# Shaping a minibinder against ribose 5-phosphate isomerase B

An aspartate stands out at this site on bacterial ribose 5-phosphate isomerase B, offering a negative charge from a loop just past a helix studded with small side chains.

Target sequence: MRIALGSDHAGFELKEELKRTLSEKKIDYKDFGAYNEESCDYPDYTEKVCSAVLAGQFDRGVLVCGTGIGMDITANKFKGIYAALVHDTFTAEMTRKHNNSNVLVLAGRITGKTLGVEIMKKWLETEYEGGRHEKRLEKIRKIENKNL

Starting binder, 93 residues: QRYASLSPADQERLERQMRLAVEAEEAYARGGPGAEADEALRRFLEAVADVSPAEVEARRRRFASISSEEVIYRIRLFRRNPLPDEVRERYPR

Predicted starting complex, target first:
């Protein structure tokens, strides 16, 4: 599994902690930036990560900004991206099992480093269940095809 | 990241990735899914993903579940975003 990571300046510190965890687990990743805490625009890094996932370079993406809201909104503008802003391990598990999310979004100014790491670990280890959930995803794809 | 500041090897790698992206996009535009488009996509994925041949094939199969129009959209996003402007400008959209 290969992971694309991105953040803005507000998400930088949490993203660096997530990278340490991925390295410890020997999970292959690429950091698309930002590379420091200088002010920057979250849509730029969202686009880099989403493009790389959609092109097949990476299996999943992880995005971190201040509240996560901006990156979550932006990521879901990309056809084929199912981004989930998550604040706990239960919803991290459910968005994988039920929604087949391919991009995780975290709030770097809200979620502590320890919880953020546990959320990502749960999200990475959880598989999509398929079955009855597929019919709902098909409806989402129809909406996407009409409007995106 | 400025293209001119990259090593000659990195410049060549990015140029090859762009050529293969263009070839894959054109193959899908000509005839949609089929043997030519499948092979063009496989070559593109090999160039942009640092993974095993089995993982390349798994990723290629994920593209088989979406329309040719969506495949083209995804390749066009790649052409516009991860590559330096200097590389992108040499390959018309």
């Amino acid at each position: 599994m290969r992971i694309a990571l991105g953040s803005d300046h507000a998400g930088f510190e949490l993203k660096e902690e997530l990278k340490r965890t991925l390295s410890e687990k020997k999970i292959d990743y690429k950091d698309f930036g930002a590379y420091n805490e200088e002010s920057c625009d979250y849509p730029d890094y969202t686009e880099k990560v989403c493009s790389a996932v959609l092109a097949g370079q990476f299996d999943r993406g992880v995005l971190v900004c201040g509240t996560g809201i901006g990156m979550d909104i932006t990521a879901n503008k990309f056809k084929g991206i199912y981004a989930a802003l998550v604040h706990d391990t239960f919803t991290a598990e459910m968005t994988r099992k039920h929604n087949n999310s391919n991009v995780l979004v975290l709030a770097g100014r809200i979620t502590g480093k320890t919880l953020g790491v546990e959320i990502m670990k749960k999200w990475l280890e959880t598989e999509y269940e398929g079955g009855r959930h597929e019919k709902r995803l098909e409806k989402i794809r129809k909406i996407e095809n009409k409007n995106l | 990241q400025r293209y001119a500041s990259l090593s000659p090897a990195d410049q060549e790698r990015l140029e090859r990735q762009m050529r293969l992206a263009v070839e894959a996009e054109e193959a899908y535009a000509r005839g949609g899914p089929g043997a030519e488009a499948d092979e063009a996509l496989r070559r593109f994925l090999e160039a942009v993903a640092d993974v095993s041949p089995a993982e390349v094939e798994a990723r290629r199969r994920r593209f088989a579940s979406i329309s040719s129009e969506e495949v083209i959209y995804r390749i066009r996003l790649f052409r516009r975003n991860p590559l330096p402007d200097e590389v992108r400008e040499r390959y018309p959209r």

All structures and binding outcomes here are computed, not measured. Each variant is made from and compared with the reference, the best design so far, initially the starting binder.

## Helix 4 and the helix 3 arginines

Q: Which way does predicted affinity move with Y73L and R74Y?

A: Downward. In the reference, binder Y73 hydrogen-bonds to the backbone of target K79, while its helix 4 neighbour R74 rests against target L54. Leucine cannot make that side-chain bond, but the variant has no reliable pose, and either swap could be responsible.

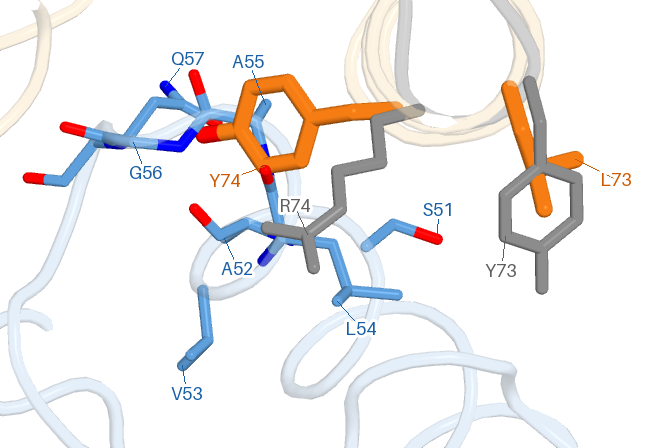
Y73L and R74Y overlaid on the reference pose near target L54 and A55, with old side chains gray, new ones orange and target residues blue. Throughout, dashed lines are the polar contacts of just the one model drawn; only those that persist from model to model count as bonds in the text.

Q: Is R59L with I66E neutral for predicted binding?

A: No, it's detrimental, and docking becomes uncertain. Binder R59, on helix 3, forms a salt bridge with target D59 and hydrogen-bonds to the backbone of target G56 and Q57. The binder's loop residue I66 has no stable contact, so losing the arginine is the likelier cause.

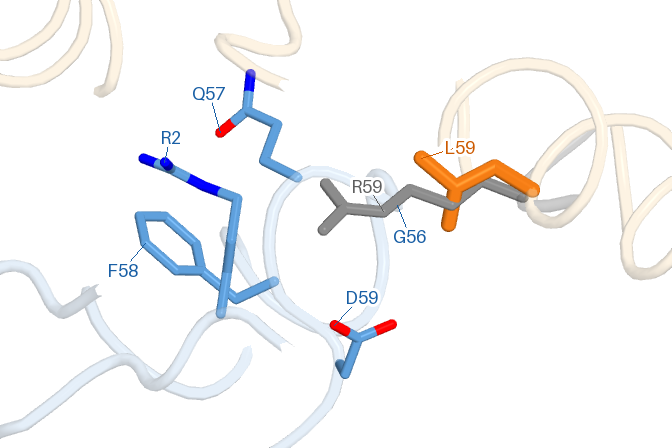
R59L beside target G56, Q57 and D59.

Q: Could you tell me whether R59H with R62Q improves predicted affinity?

A: No, it drops. Both binder arginines pair with target D59, whereas glutamine is uncharged and histidine mostly so. Lost charge pairing plausibly explains why this variant finds no settled position.

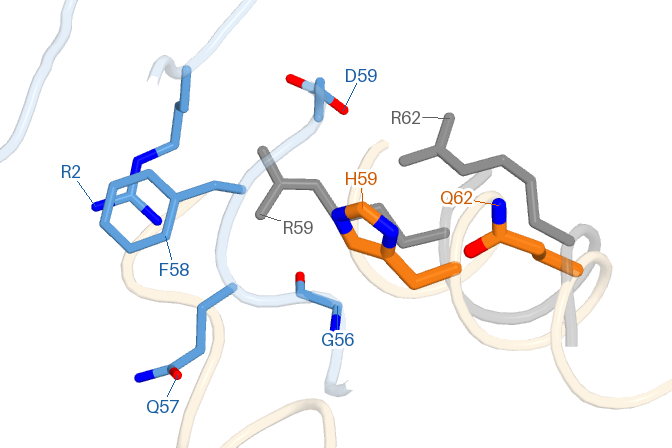
R59H and R62Q near target R2 and D59.

## Helix 4 and the margins

Q: Where does modelled affinity go with R74M and L77P?

A: Downward, with no dependable pose. In the reference, binder R74 meets target L54, and binder L77 lies against target S51 and F78. Proline may distort helix 4, though its effect cannot be separated from methionine's.

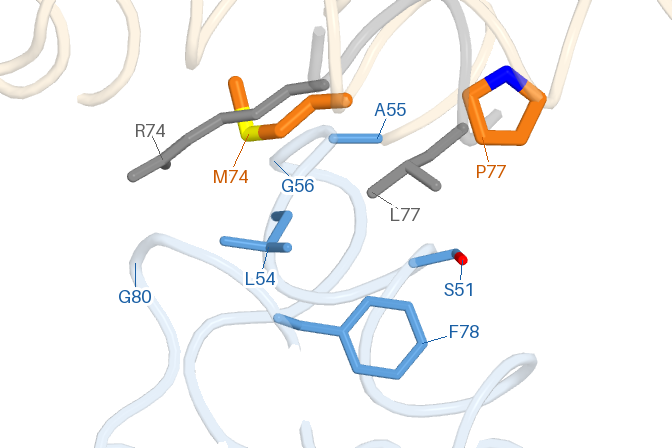
R74M and L77P on the reference pose, near target S51, L54 and F78.

Q: Are R30S and D50G neutral as far as computed binding goes?

A: No, they're detrimental, and the binder's placement becomes unclear. Binder R30, on helix 1, has no lasting contact, and its loop residue D50 only grazes target R2. The contacts do not explain this loss.

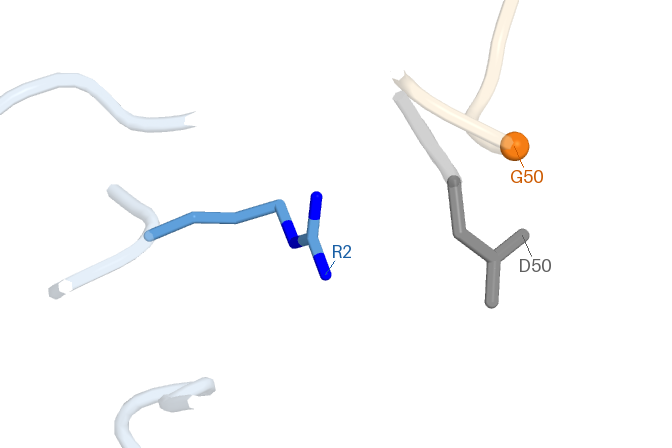
D50G on the reference pose, beside target R2.

Q: Do E70W and Y73D improve predicted affinity?

A: No, it drops. Binder E70 and Y73 both lean on target K79, with the tyrosine also bonding to its backbone. Added bulk and a relocated negative charge may disturb this corner, but there is no trustworthy pose to confirm it.

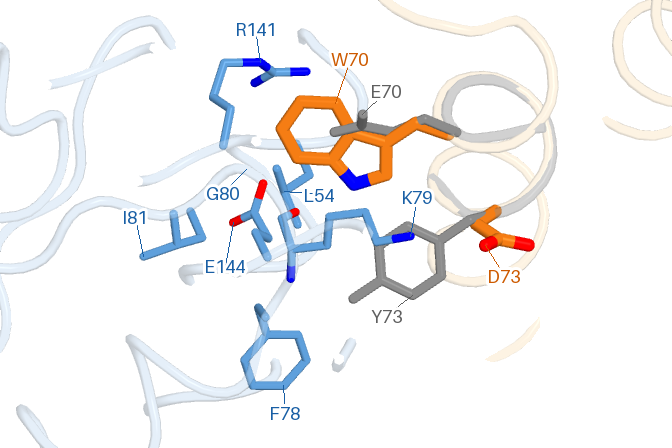
E70W and Y73D on the reference pose, near target K79 and E144.

## Around target L54, A55 and Q57

Q: Which direction does expected affinity take with R74I and F78G?

A: Downward, and the docking is unresolved. In the reference, binder R74 and F78 cover target L54 and A55. Glycine removes the ring and tends to loosen helices, although isoleucine may share the blame.

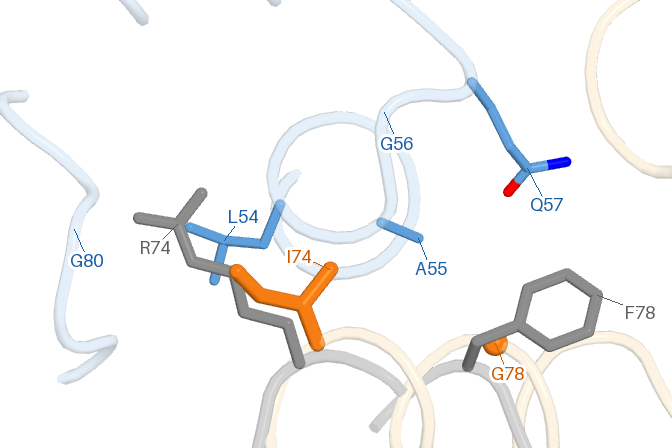
Binder swaps R74I and F78G on the reference pose, by target L54 and A55.

Q: Is F63Q with R74N a neutral change in predicted binding?

A: No, it's detrimental, and no clear pose emerges. Binder F63, on helix 3, normally sits against target A55, and binder R74 against target L54. Two polar amides probably suit this nonpolar patch less well.

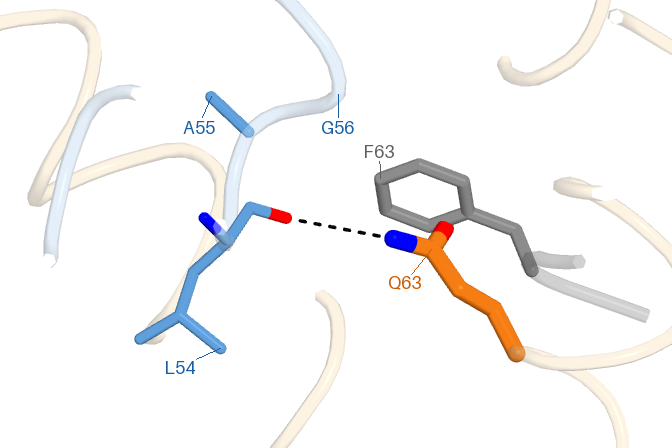
F63Q facing target L54, A55 and G56.

Q: Can you say whether V48I with Y73R improves modelled affinity?

A: Yes, it improves, and this variant becomes the reference. On helix 2, binder I48 keeps valine's packing and backbone hydrogen bond with target Q57 and also reaches target A55. Binder R73 preserves tyrosine's contacts with target K79.

Elsewhere, binder P82 now meets target A52, and binder E70 no longer sits close to the like-charged target E144. Fuller packing and less repulsion may both help, but neither swap can be credited alone.

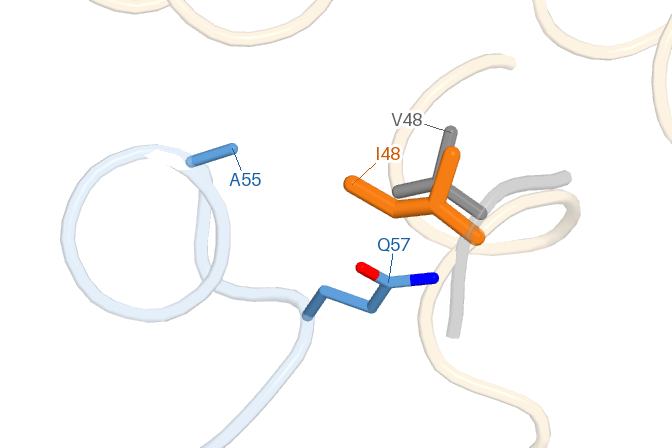
V48I beside target A55 and Q57.

## Helix 2 and the flanks of helix 4

Q: Which way does predicted affinity move with R80M?

A: Sharply downward, leaving no reliable pose. Binder R80 only brushes target E47, too little contact to explain so large a loss. Longer-range attraction or support for the binder's own fold may be involved.

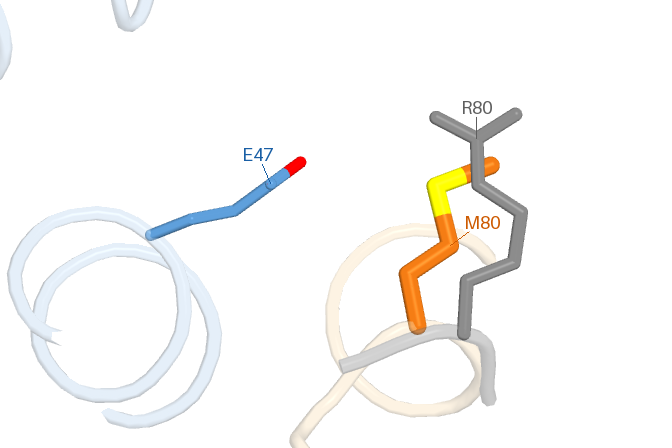
R80M on the reference pose, near target E47.

Q: Is Q17R with I48D neutral for computed binding?

A: No, it's strongly detrimental, and the complex becomes ill-defined. Binder Q17, on helix 1, has no regular partner on the target, whereas binder I48 nestles against target A55 and Q57. The cost of burying aspartate's charge there is the likelier explanation.

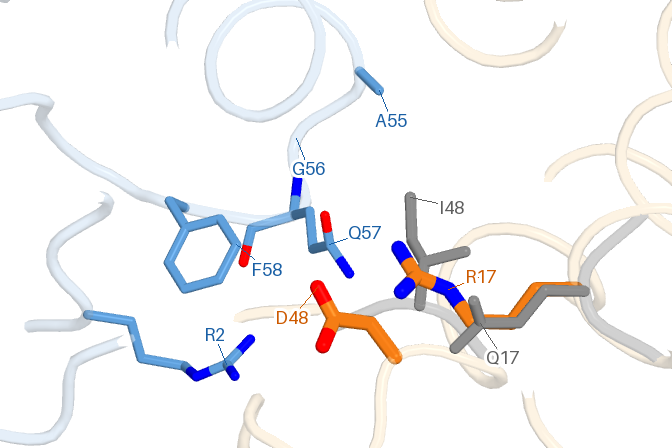
I48D and Q17R on the reference pose, with target A55 and Q57.

Q: Do F44Y and E70K improve expected affinity?

A: No, it drops steeply, and the binder cannot be placed with confidence. In the reference, binder F44 on helix 2 skims target A55, and binder E70 lies against target K79. A lysine could repel K79, though tyrosine's added hydroxyl may also matter.

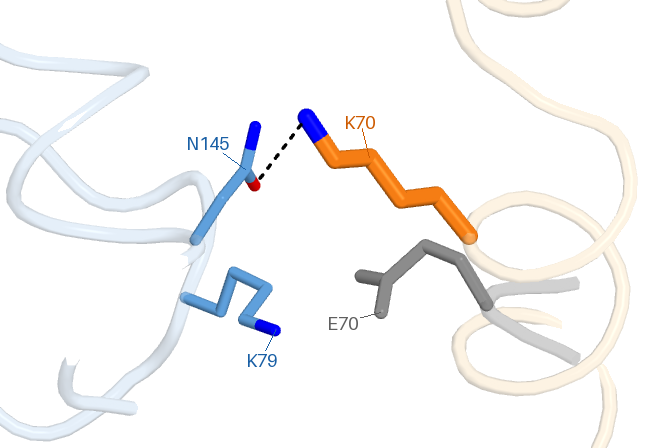
E70K near target K79 and N145.

## The end of helix 4

Q: Where does predicted affinity go with P82N?

A: Sharply upward, making this the new reference. Binder P82 rests on target S51 and A52, while asparagine instead hydrogen-bonds to the backbone of target K48. Binder F78 also gains contact with target Q57. The new bond may help, as may freeing the end of helix 4 from proline's rigid ring.

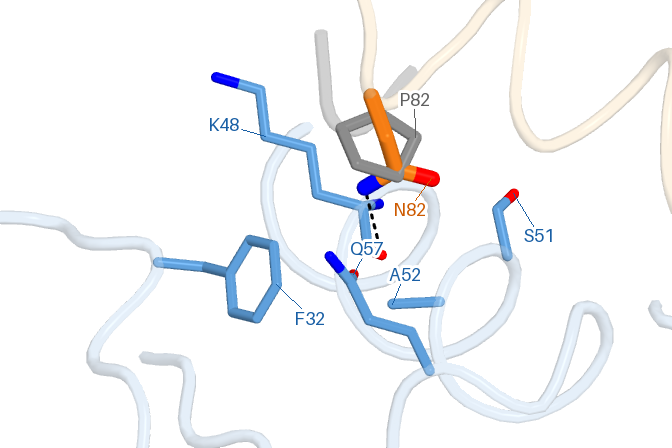
P82N among target K48, S51 and A52.

Q: Is N81F with N82V neutral for modelled binding?

A: No, it's beneficial, and both swaps enter the reference. Binder F81 keeps asparagine's packing against target E47 but gives up its contact and hydrogen bond with target S51. Binder V82 trades the bond to target K48 for packing on target S51 and A52.

Together, these nonpolar residues appear to outweigh the lost bonds. This also suggests that the previous gain owes something to removing proline.

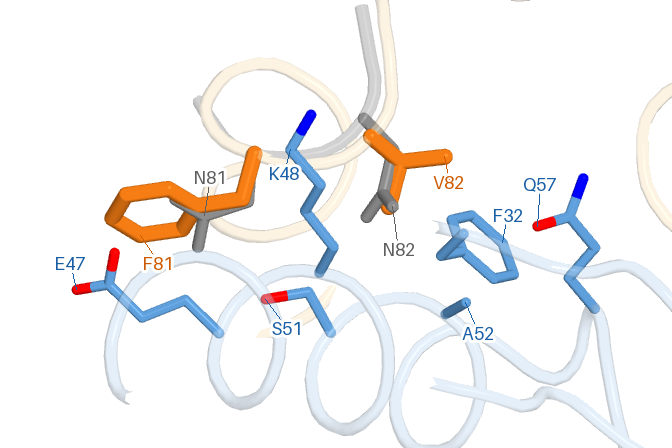
N81F and N82V against target E47, S51 and A52.

## Facing target K79 and A55

Q: Could you tell me whether R73D improves predicted affinity?

A: No, it stays about level, and the reference keeps R73. Aspartate loses arginine's hydrogen bond to the backbone of target K79 and finds no lasting contact, while binder R74 gains a bond to the backbone of target L54. Either that compensates or the original bond contributes little.

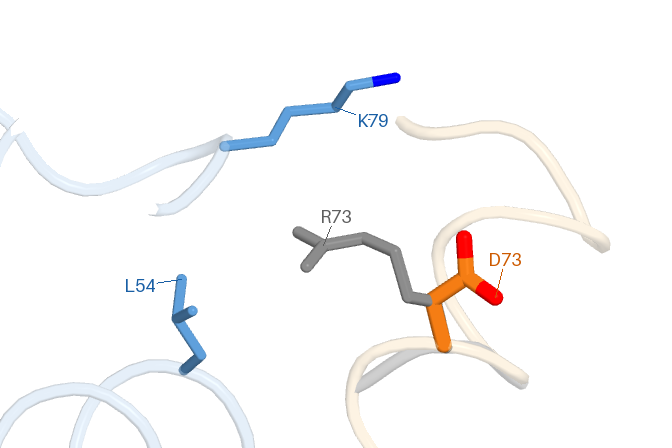
R73D with target L54 and K79.

Q: Which direction does computed affinity move with F63L?

A: Downward, so the reference keeps F63. Its ring presses on target A55, whereas leucine scarcely reaches target L54 and A55. Binder R74 again gains its bond to the backbone of target L54, without preventing the loss. This position seems to need reach as well as nonpolar character.

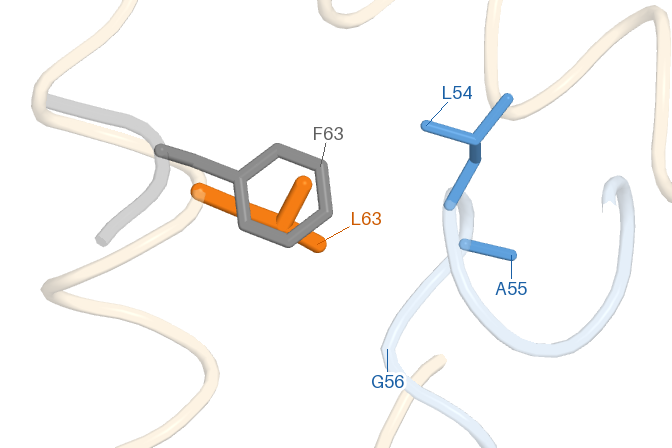
F63L beside target L54, A55 and G56.

## The whole interface

The best design overall carries V48I, Y73R, N81F and P82V, and is predicted to bind far better than the starting binder.

Final sequence: QRYASLSPADQERLERQMRLAVEAEEAYARGGPGAEADEALRRFLEAIADVSPAEVEARRRRFASISSEEVIRRIRLFRRFVLPDEVRERYPR

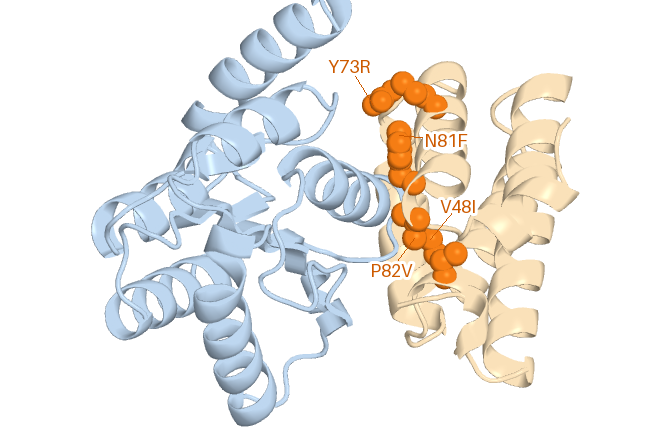
The final complex, with the target pale blue, the binder pale orange and side chains that differ from the start as orange spheres.

The predictions favor nonpolar cover over the target helix: isoleucine at binder position 48 and phenylalanines at 63 and 78 around target A55, with binder F81 and V82 extending across target E47, S51 and A52. They also favor keeping binder arginines 59 and 62 beside target D59, binder E70 where it now forms a salt bridge with target K79, and binder R74 and L77 against target L54 and F78. Much of this rests on paired swaps. Single swaps support keeping binder F63 and R80 and replacing P82, and show that position 73 tolerates either charge in the final design.

The predictions argue against a smaller side chain at binder position 63 or methionine at 80. Less directly, they discourage aspartate at 48, lysine at 70, proline or glycine within helix 4, and removing the positive charges that face target D59.